The starting design was a 67-residue minibinder that lay with its first and third helices against the target, a methylated-DNA--[protein]-cysteine S-methyltransferase from Actinomycetes.

Target sequence: MSRAGTSDTAAGSATAATAERVGTPVGPLWVVTEGEVLVLAGFAPDLEQVTGALGVPTVAARVRTRQEGASRAAAAVAAYLEGDLGALDRVAVRQPGTPRMQDVWRRLRAVPAGATTTYGTLLPEAPRLAARACAVNRVTLFVPCHRVHRADGHLGGYTWGLEVKTWLRDFEASSPTGGS

Starting binder sequence: SNFFDKTEGESFEFFRMVRRTISSLEGAGRAQDAIYWLEQLIERSDDEDIKEELRVKLQLVKDYVAQ

This is the structural model for those sequences.
């Protein structure tokens, strides 16, 4: 008795995504996952504003499900806000980018919460490339471009506004349960 | 060298402009024009890293149109 495996060649290849909204002190955070992998995160009142600001309509088109608090990504945000600042590091992430941008995002995830760095320290051979990688980062918070600032101490840019960037940095620096 | 880090600011402004242009054309039902615009931008760029970065954007728009 054999179930012919011929029917499964394309059946599971469609990439469906789940969107979730998580409340934060600086406004809603939208997270979008494909399976257990986080592919989008951004701070805006609704998902369309997130996907519009990031220029990623393909992700929006793949959202088939909305839920609240069920994913590992959403749970990690809740834990982070409660002081487990390392919770975000345990979530798998994926986003498109050149090999050099992928390297920058990997280095960013190695910057611990409560620490900061500069574009030049992050990527000494190409600080402008590091800045461009931060500008196009579509997995906000989890790939922590809020921890990078300019060498002169100014914050630089942040897709969701410098108020959000400032809040995240201050929160991580003064966390009452996990930081020090 | 006391120039305010405008290369970093230019990076955010450049990609903000790219994103806004693509979003505007897609919203008007003109995603094919966004493809053409990106191809021209890539052709005129002299920076190979920026070209590769724009090619990532181009592929995303092409994938969107193919849906």
């Amino acid at each position: 008795m054999s179930r012919a495996g011929t029917s499964d060649t394309a059946a599971g290849s469609a990439t469906a995504a789940t969107a979730e909204r998580v409340g934060t002190p600086v406004g809603p955070l939208w997270v979008v996952t494909e399976g257990e992998v986080l592919v989008l995160a951004g701070f805006a009142p609704d998902l369309e504003q997130v996907t519009g600001a990031l220029g990623v309509p393909t992700v929006a088109a793949r959202v088939r499900t909305r839920q609240e608090g069920a994913s590992r990504a959403a749970a990690a945000v809740a834990a982070y806000l409660e002081g487990d600042l390392g919770a975000l590091d345990r979530v798998a992430v994926r986003q498109p980018g050149t090999p050099r941008m992928q390297d920058v995002w990997r280095r960013l995830r190695a910057v611990p919460a409560g620490a900061t760095t500069t574009y030049g320290t992050l990527l000494p051979e190409a600080p402008r490339l590091a800045a461009r990688a931060c500008a196009v980062n579509r997995v906000t918070l989890f790939v922590p471009c809020h921890r990078v600032h300019r060498a002169d101490g100014h914050l630089g840019g942040y897709t969701w506004g410098l108020e959000v960037k400032t809040w995240l940095r201050d929160f991580e620096a003064s966390s009452p349960t996990g930081g020090s | 060298s006391n120039f305010f880090d405008k290369t970093e600011g230019e990076s955010f402004e450049f990609f903000r402009m790219v994103r806004r242009t693509i979003s505007s054309l897609e919203g008007a039902g003109r995603a094919q024009d966004a493809i053409y615009w990106l191809e021209q931008l890539i052709e005129r760029s002299d920076d190979e890293d920026i070209k590769e970065e724009l090619r990532v954007k181009l592929q995303l728009v092409k994938d969107y149109v193919a849906q």

On binder helix 1, Phe12 and Phe15 covered a target patch around Ala135 and Val136, while Arg19 and Ser23 hydrogen-bonded to the target backbone. On helix 3, Asp49 and Glu53 formed salt bridges with target Arg100 and Arg132, respectively. All structures and outcomes here were predicted computationally, and none was verified by experiment. Each variant was compared with the parent sequence, meaning the best design at that point, and only improvements were carried forward.

The first variant, F4M, altered a binder loop residue that made no consistent contact with the target. This substitution was predicted to be neutral for binding. Met4 was equally unengaged, which probably explained the result.

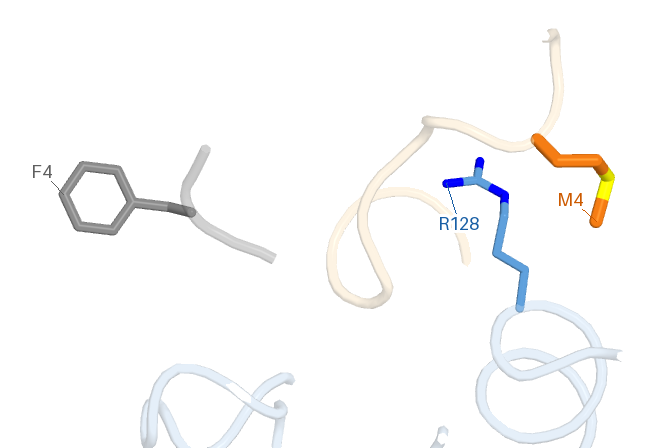
F4M near target Arg128, with the old binder overlaid on the new pose, the old side chain in gray, the new in orange and the target in blue. Only one of the repeated predictions is pictured each time, with dashes for its possible hydrogen bonds; the description keeps to bonds found in a majority of the models.

D5P+E53Y changed binder Asp5, a loop residue without a regular partner, and Glu53, which rested against target Met101 and paired with Arg132. When both were introduced, predicted binding declined sharply. The binder could not be placed reliably, so its contacts were unknown. Exchanging a salt bridge for a bulky ring was a plausible cause, although this variant did not separate the two substitutions.

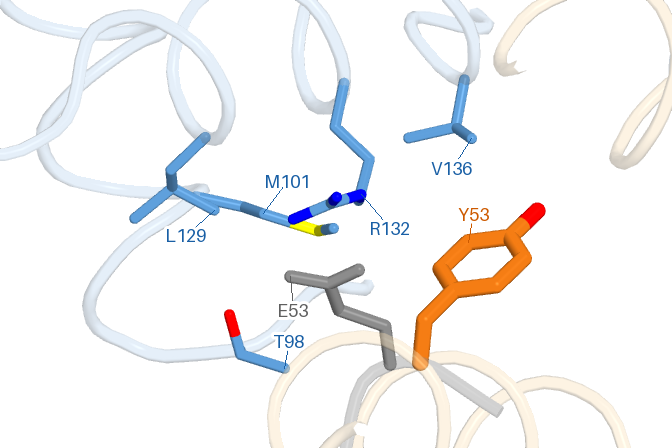
E53Y among target Thr98, Met101, Leu129, Arg132 and Val136.

E26L replaced a helix 1 glutamate that leaned on target Pro57. The variant was predicted to associate far less readily than the parent sequence. No dependable arrangement of the complex emerged, leaving it unexplained why leucine fared so poorly beside a nonpolar proline ring.

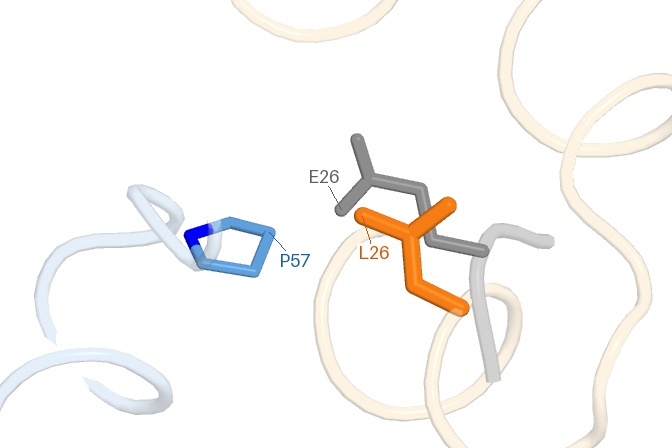
E26L beside target Pro57.

I50L exchanged a helix 3 residue lying against target Arg132 for its isomer. The computed outcome for binding was flat. Leu50 kept that contact, suggesting that either shape fitted. Elsewhere, binder Asp47 gained a salt bridge to Arg132, and binder Ser23 lost its hydrogen bond to target Gly52.

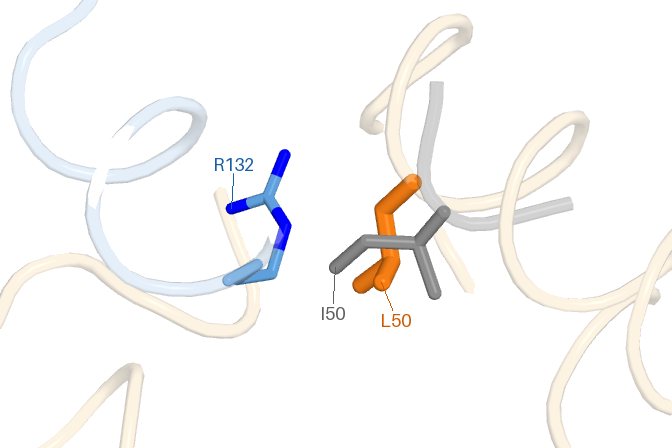
I50L beside target Arg132.

L60E put an acid on helix 3 where leucine had touched target Pro96. Predicted affinity rose, and the variant became the parent sequence. Glu60 hydrogen-bonded to target Thr58 and formed a salt bridge with target Arg138. These polar partners probably suited a carboxylate better than a hydrocarbon, even though binder Lys57 now sat near the like charge of Arg138.

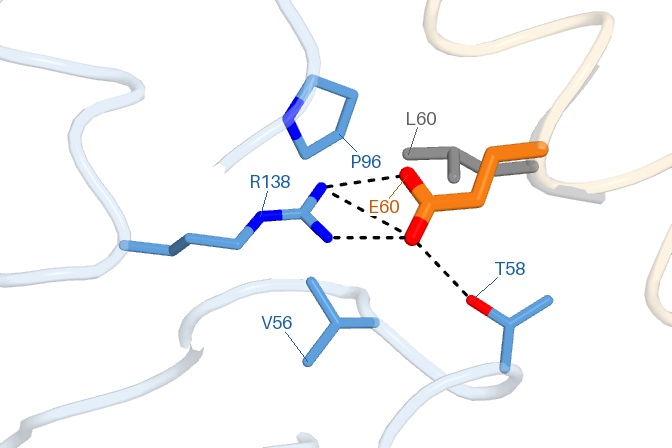
L60E with target Val56, Thr58, Pro96 and Arg138.

D5P+E26V combined proline at the binder's unengaged Asp5 with valine at Glu26, the neighbour of target Pro57. The pair was a predicted improvement for binding and was carried forward. Val26 stayed against Pro57, and Pro5 grazed target Arg132. Neither could be credited alone, but the contrast with E26L suggested that size or shape mattered at position 26 beyond hydrophobicity. The presence of Pro5 here also made E53Y the likelier cause of the decline with D5P+E53Y.

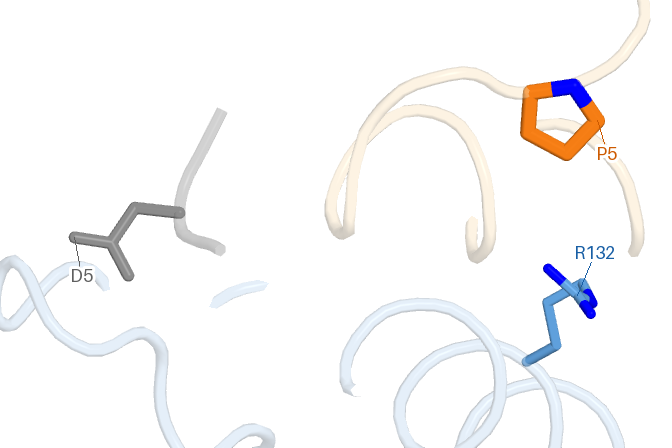
D5P near target Arg132, with the old binder overlaid on the new pose.

F15D+R19A shortened two helix 1 side chains. Phe15 had contacted target Arg132 and Val136, while Arg19 had touched target Leu54 and hydrogen-bonded to Thr159 and the backbones of Ala53 and Ala135. With both replaced, modelled binding held steady. Asp15 met target Ala135 and Val136, and Ala19 still reached Leu54. New contacts from binder Ile22 to target Pro57 and binder Tyr64 to target Ala61 may have offset the lost hydrogen bonds.

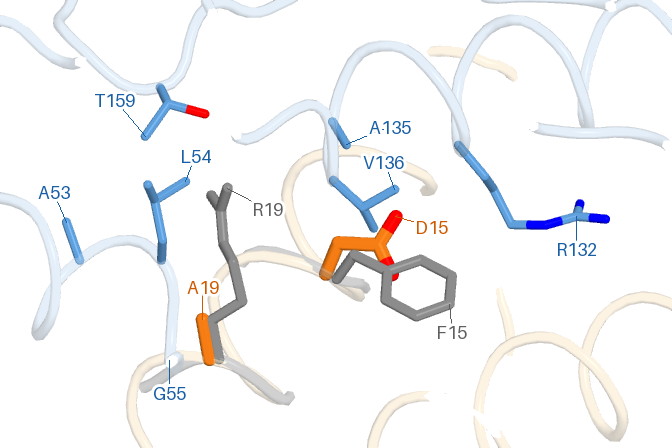
F15D+R19A with target Ala53, Leu54, Arg132, Ala135, Val136 and Thr159.

P5V+F12L replaced binder Pro5, at the fringe of target Arg132, and binder Phe12, which nestled among target Cys134, Ala135, Gly157 and Tyr158. This variant was expected to bind less readily than the parent sequence. Val5 had no lasting partner, Leu12 touched only Arg132, and binder Glu8 lost contact with target Tyr119. Leucine probably could not fill the space occupied by the aromatic ring, although P5V may have contributed.

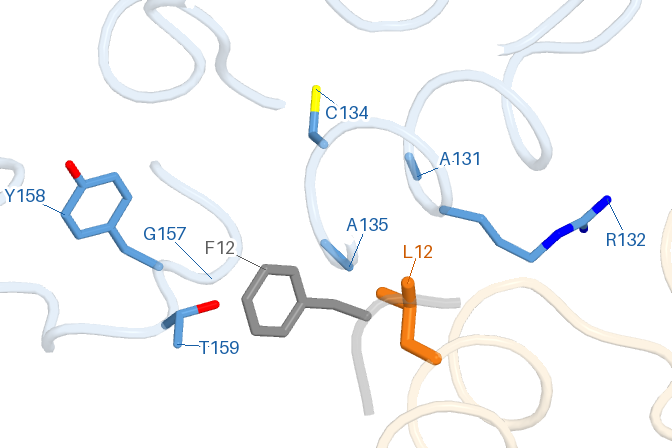
F12L with target Arg132, Cys134, Ala135, Gly157 and Tyr158.

S11D added a charge on helix 1 where serine had adjoined target Ala131 and Arg132. Against the parent sequence, computed binding was essentially unchanged. Asp11 formed salt bridges with target Arg128 and Arg132, while binder Lys57 lost a hydrogen bond to the backbone of target Gly55. That loss, or the cost of stripping water from the charges, may have cancelled any benefit.

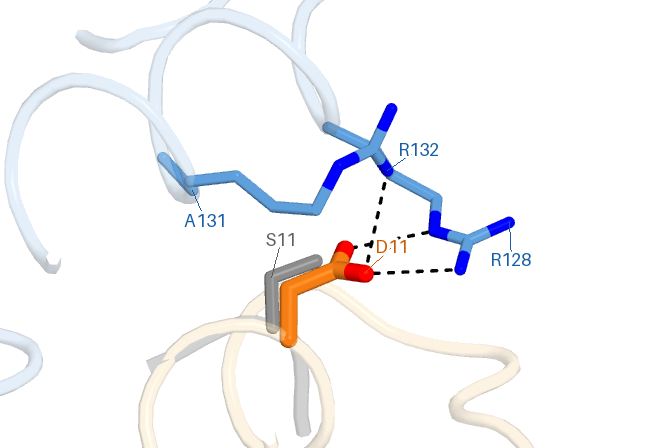
S11D with target Arg128, Ala131 and Arg132.

D63N removed the charge from a helix 3 residue that only brushed target Thr58. Predicted affinity stayed level. Asn63 remained just as peripheral, so this charge apparently mattered little.

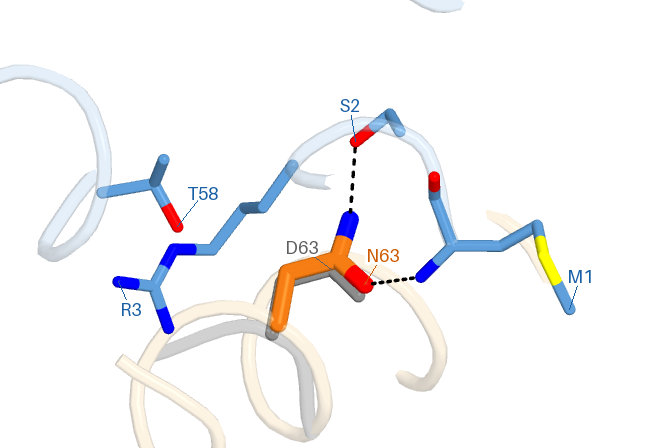
D63N with target Met1, Ser2, Arg3 and Thr58.

S11T added a methyl group to binder Ser11, next to target Ala131 and Arg132. The substitution was a predicted setback for binding. Thr11 retained only the Arg132 contact. Binder Glu53 lost its salt bridge to that arginine, which paired with binder Asp47 and Asp49 instead, and binder Arg19 lost its hydrogen bond to target Ala53. Since aspartate had been tolerated, threonine's branching close to the backbone may have disturbed the fit.

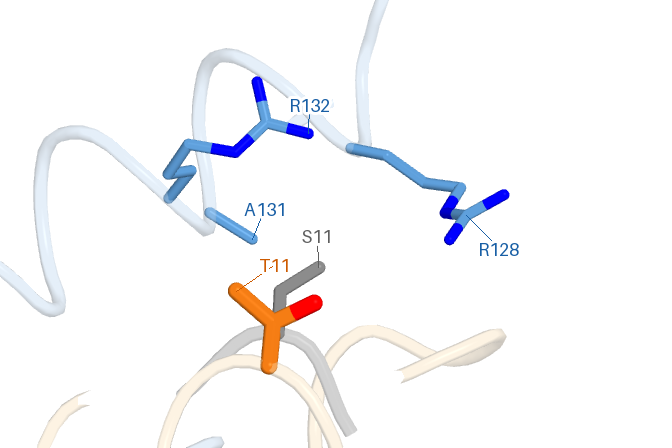
S11T with target Arg128, Ala131 and Arg132.

R19L replaced the binder arginine that lay on target Leu54 and hydrogen-bonded to Ala53, Ala135 and Thr159. When it was introduced, predicted binding improved, and the variant became the parent sequence. Leu19 spanned target Leu54 and Val136, while binder Arg16 took over the hydrogen bond to the Ala53 backbone. Leucine probably suited this nonpolar patch, of which the shorter alanine in F15D+R19A had reached only Leu54.

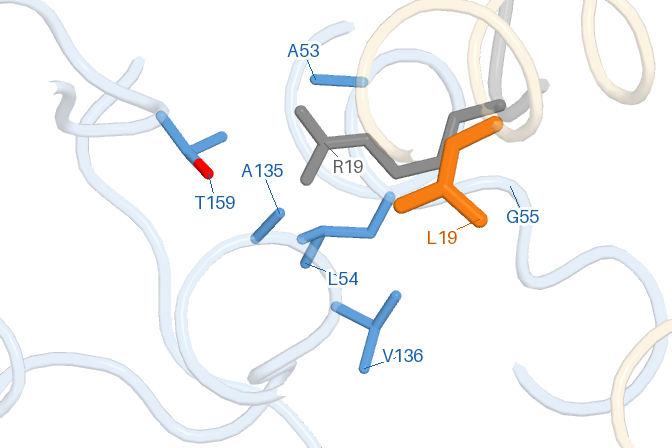
R19L with target Ala53, Leu54, Ala135, Val136 and Thr159.

Y64M substituted a flexible chain for the helix 3 ring that rested on target Pro57. The variant was modelled to associate about as readily as the parent sequence. Met64 touched target Val56 and Thr58 instead, apparently an even trade.

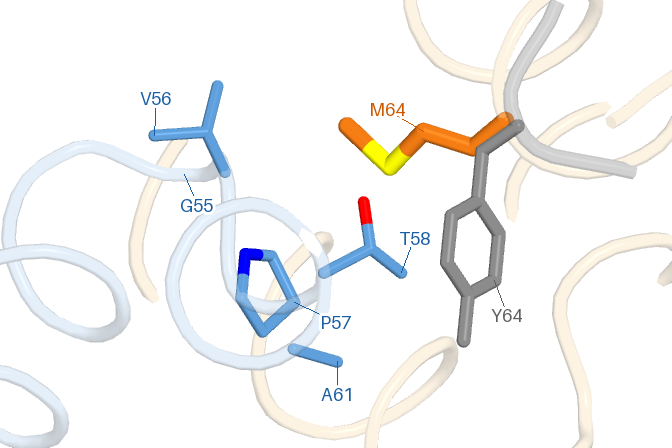
Y64M with target Val56, Pro57, Thr58 and Ala61.

R16Q changed the helix 1 arginine that bonded to the backbone of target Ala53 and lay along Ala135 and Thr159. The computed effect on binding was neutral. Gln16 hydrogen-bonded to Thr159 and the Ala135 backbone, suggesting that an uncharged polar side chain could serve equally well.

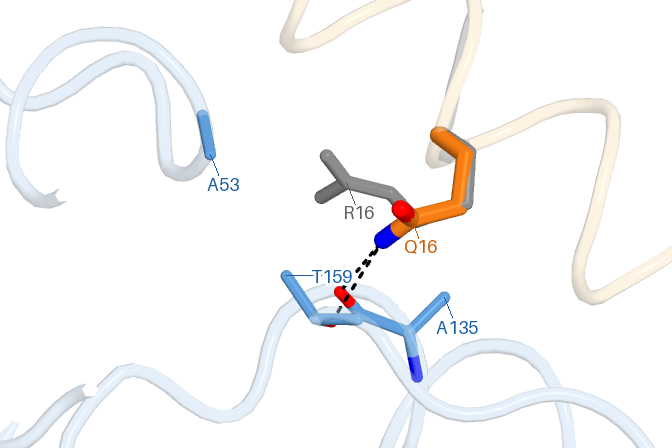
R16Q with target Ala53, Ala135 and Thr159.

S23G removed the side chain of binder Ser23, which had hydrogen-bonded to the backbones of target Gly52 and Gly55. Expected affinity remained level with the parent sequence. Gly23 only skimmed those glycines, so the bonds either contributed little or were balanced by new contacts, such as binder Ile22 against Gly55.

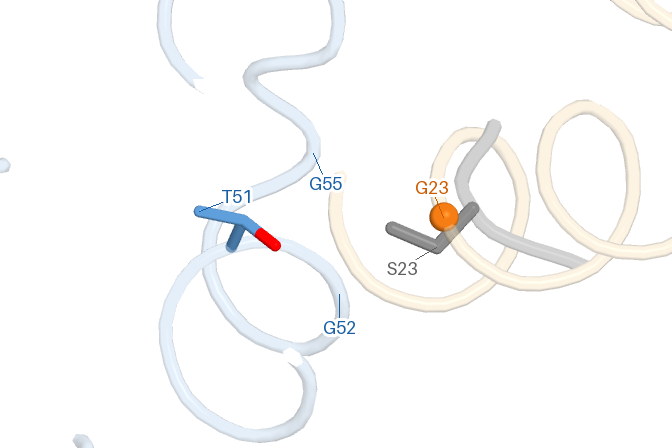
S23G with target Thr51, Gly52 and Gly55.

The best design overall carried D5P+R19L+E26V+L60E. Its predicted binding was far better than that of the starting design, and its interface was modelled with confidence.

Final binder sequence: SNFFPKTEGESFEFFRMVLRTISSLVGAGRAQDAIYWLEQLIERSDDEDIKEELRVKLQEVKDYVAQ

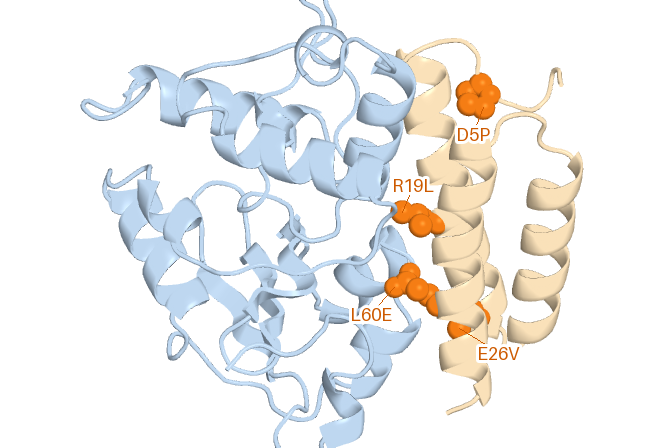
The final complex, with the target in pale blue, the binder in pale orange and the side chains of D5P+R19L+E26V+L60E as orange spheres.

Against this target, the predictions favored a nonpolar face on binder helix 1. It comprised phenylalanine at position 12 against target Cys134, Ala135, Gly157 and Tyr158, leucine at 19 across target Leu54 and Val136, and valine at 26 against target Pro57, although the support for Phe12 and Val26 came from variants that also changed position 5. On helix 3, the favored design presented acids to target arginines: Asp49 to Arg100, Glu53 to Arg132 and Glu60 to Arg138, with only the last tested alone.

Binder positions 4, 16, 23, 50, 63 and 64 tolerated the substitutions tried, as did position 15 alongside R19A, and added salt bridges at 11 brought no predicted gain. The predictions argued against leucine at 26 and threonine at 11 and, less directly, against tyrosine at 53 and leucine at 12.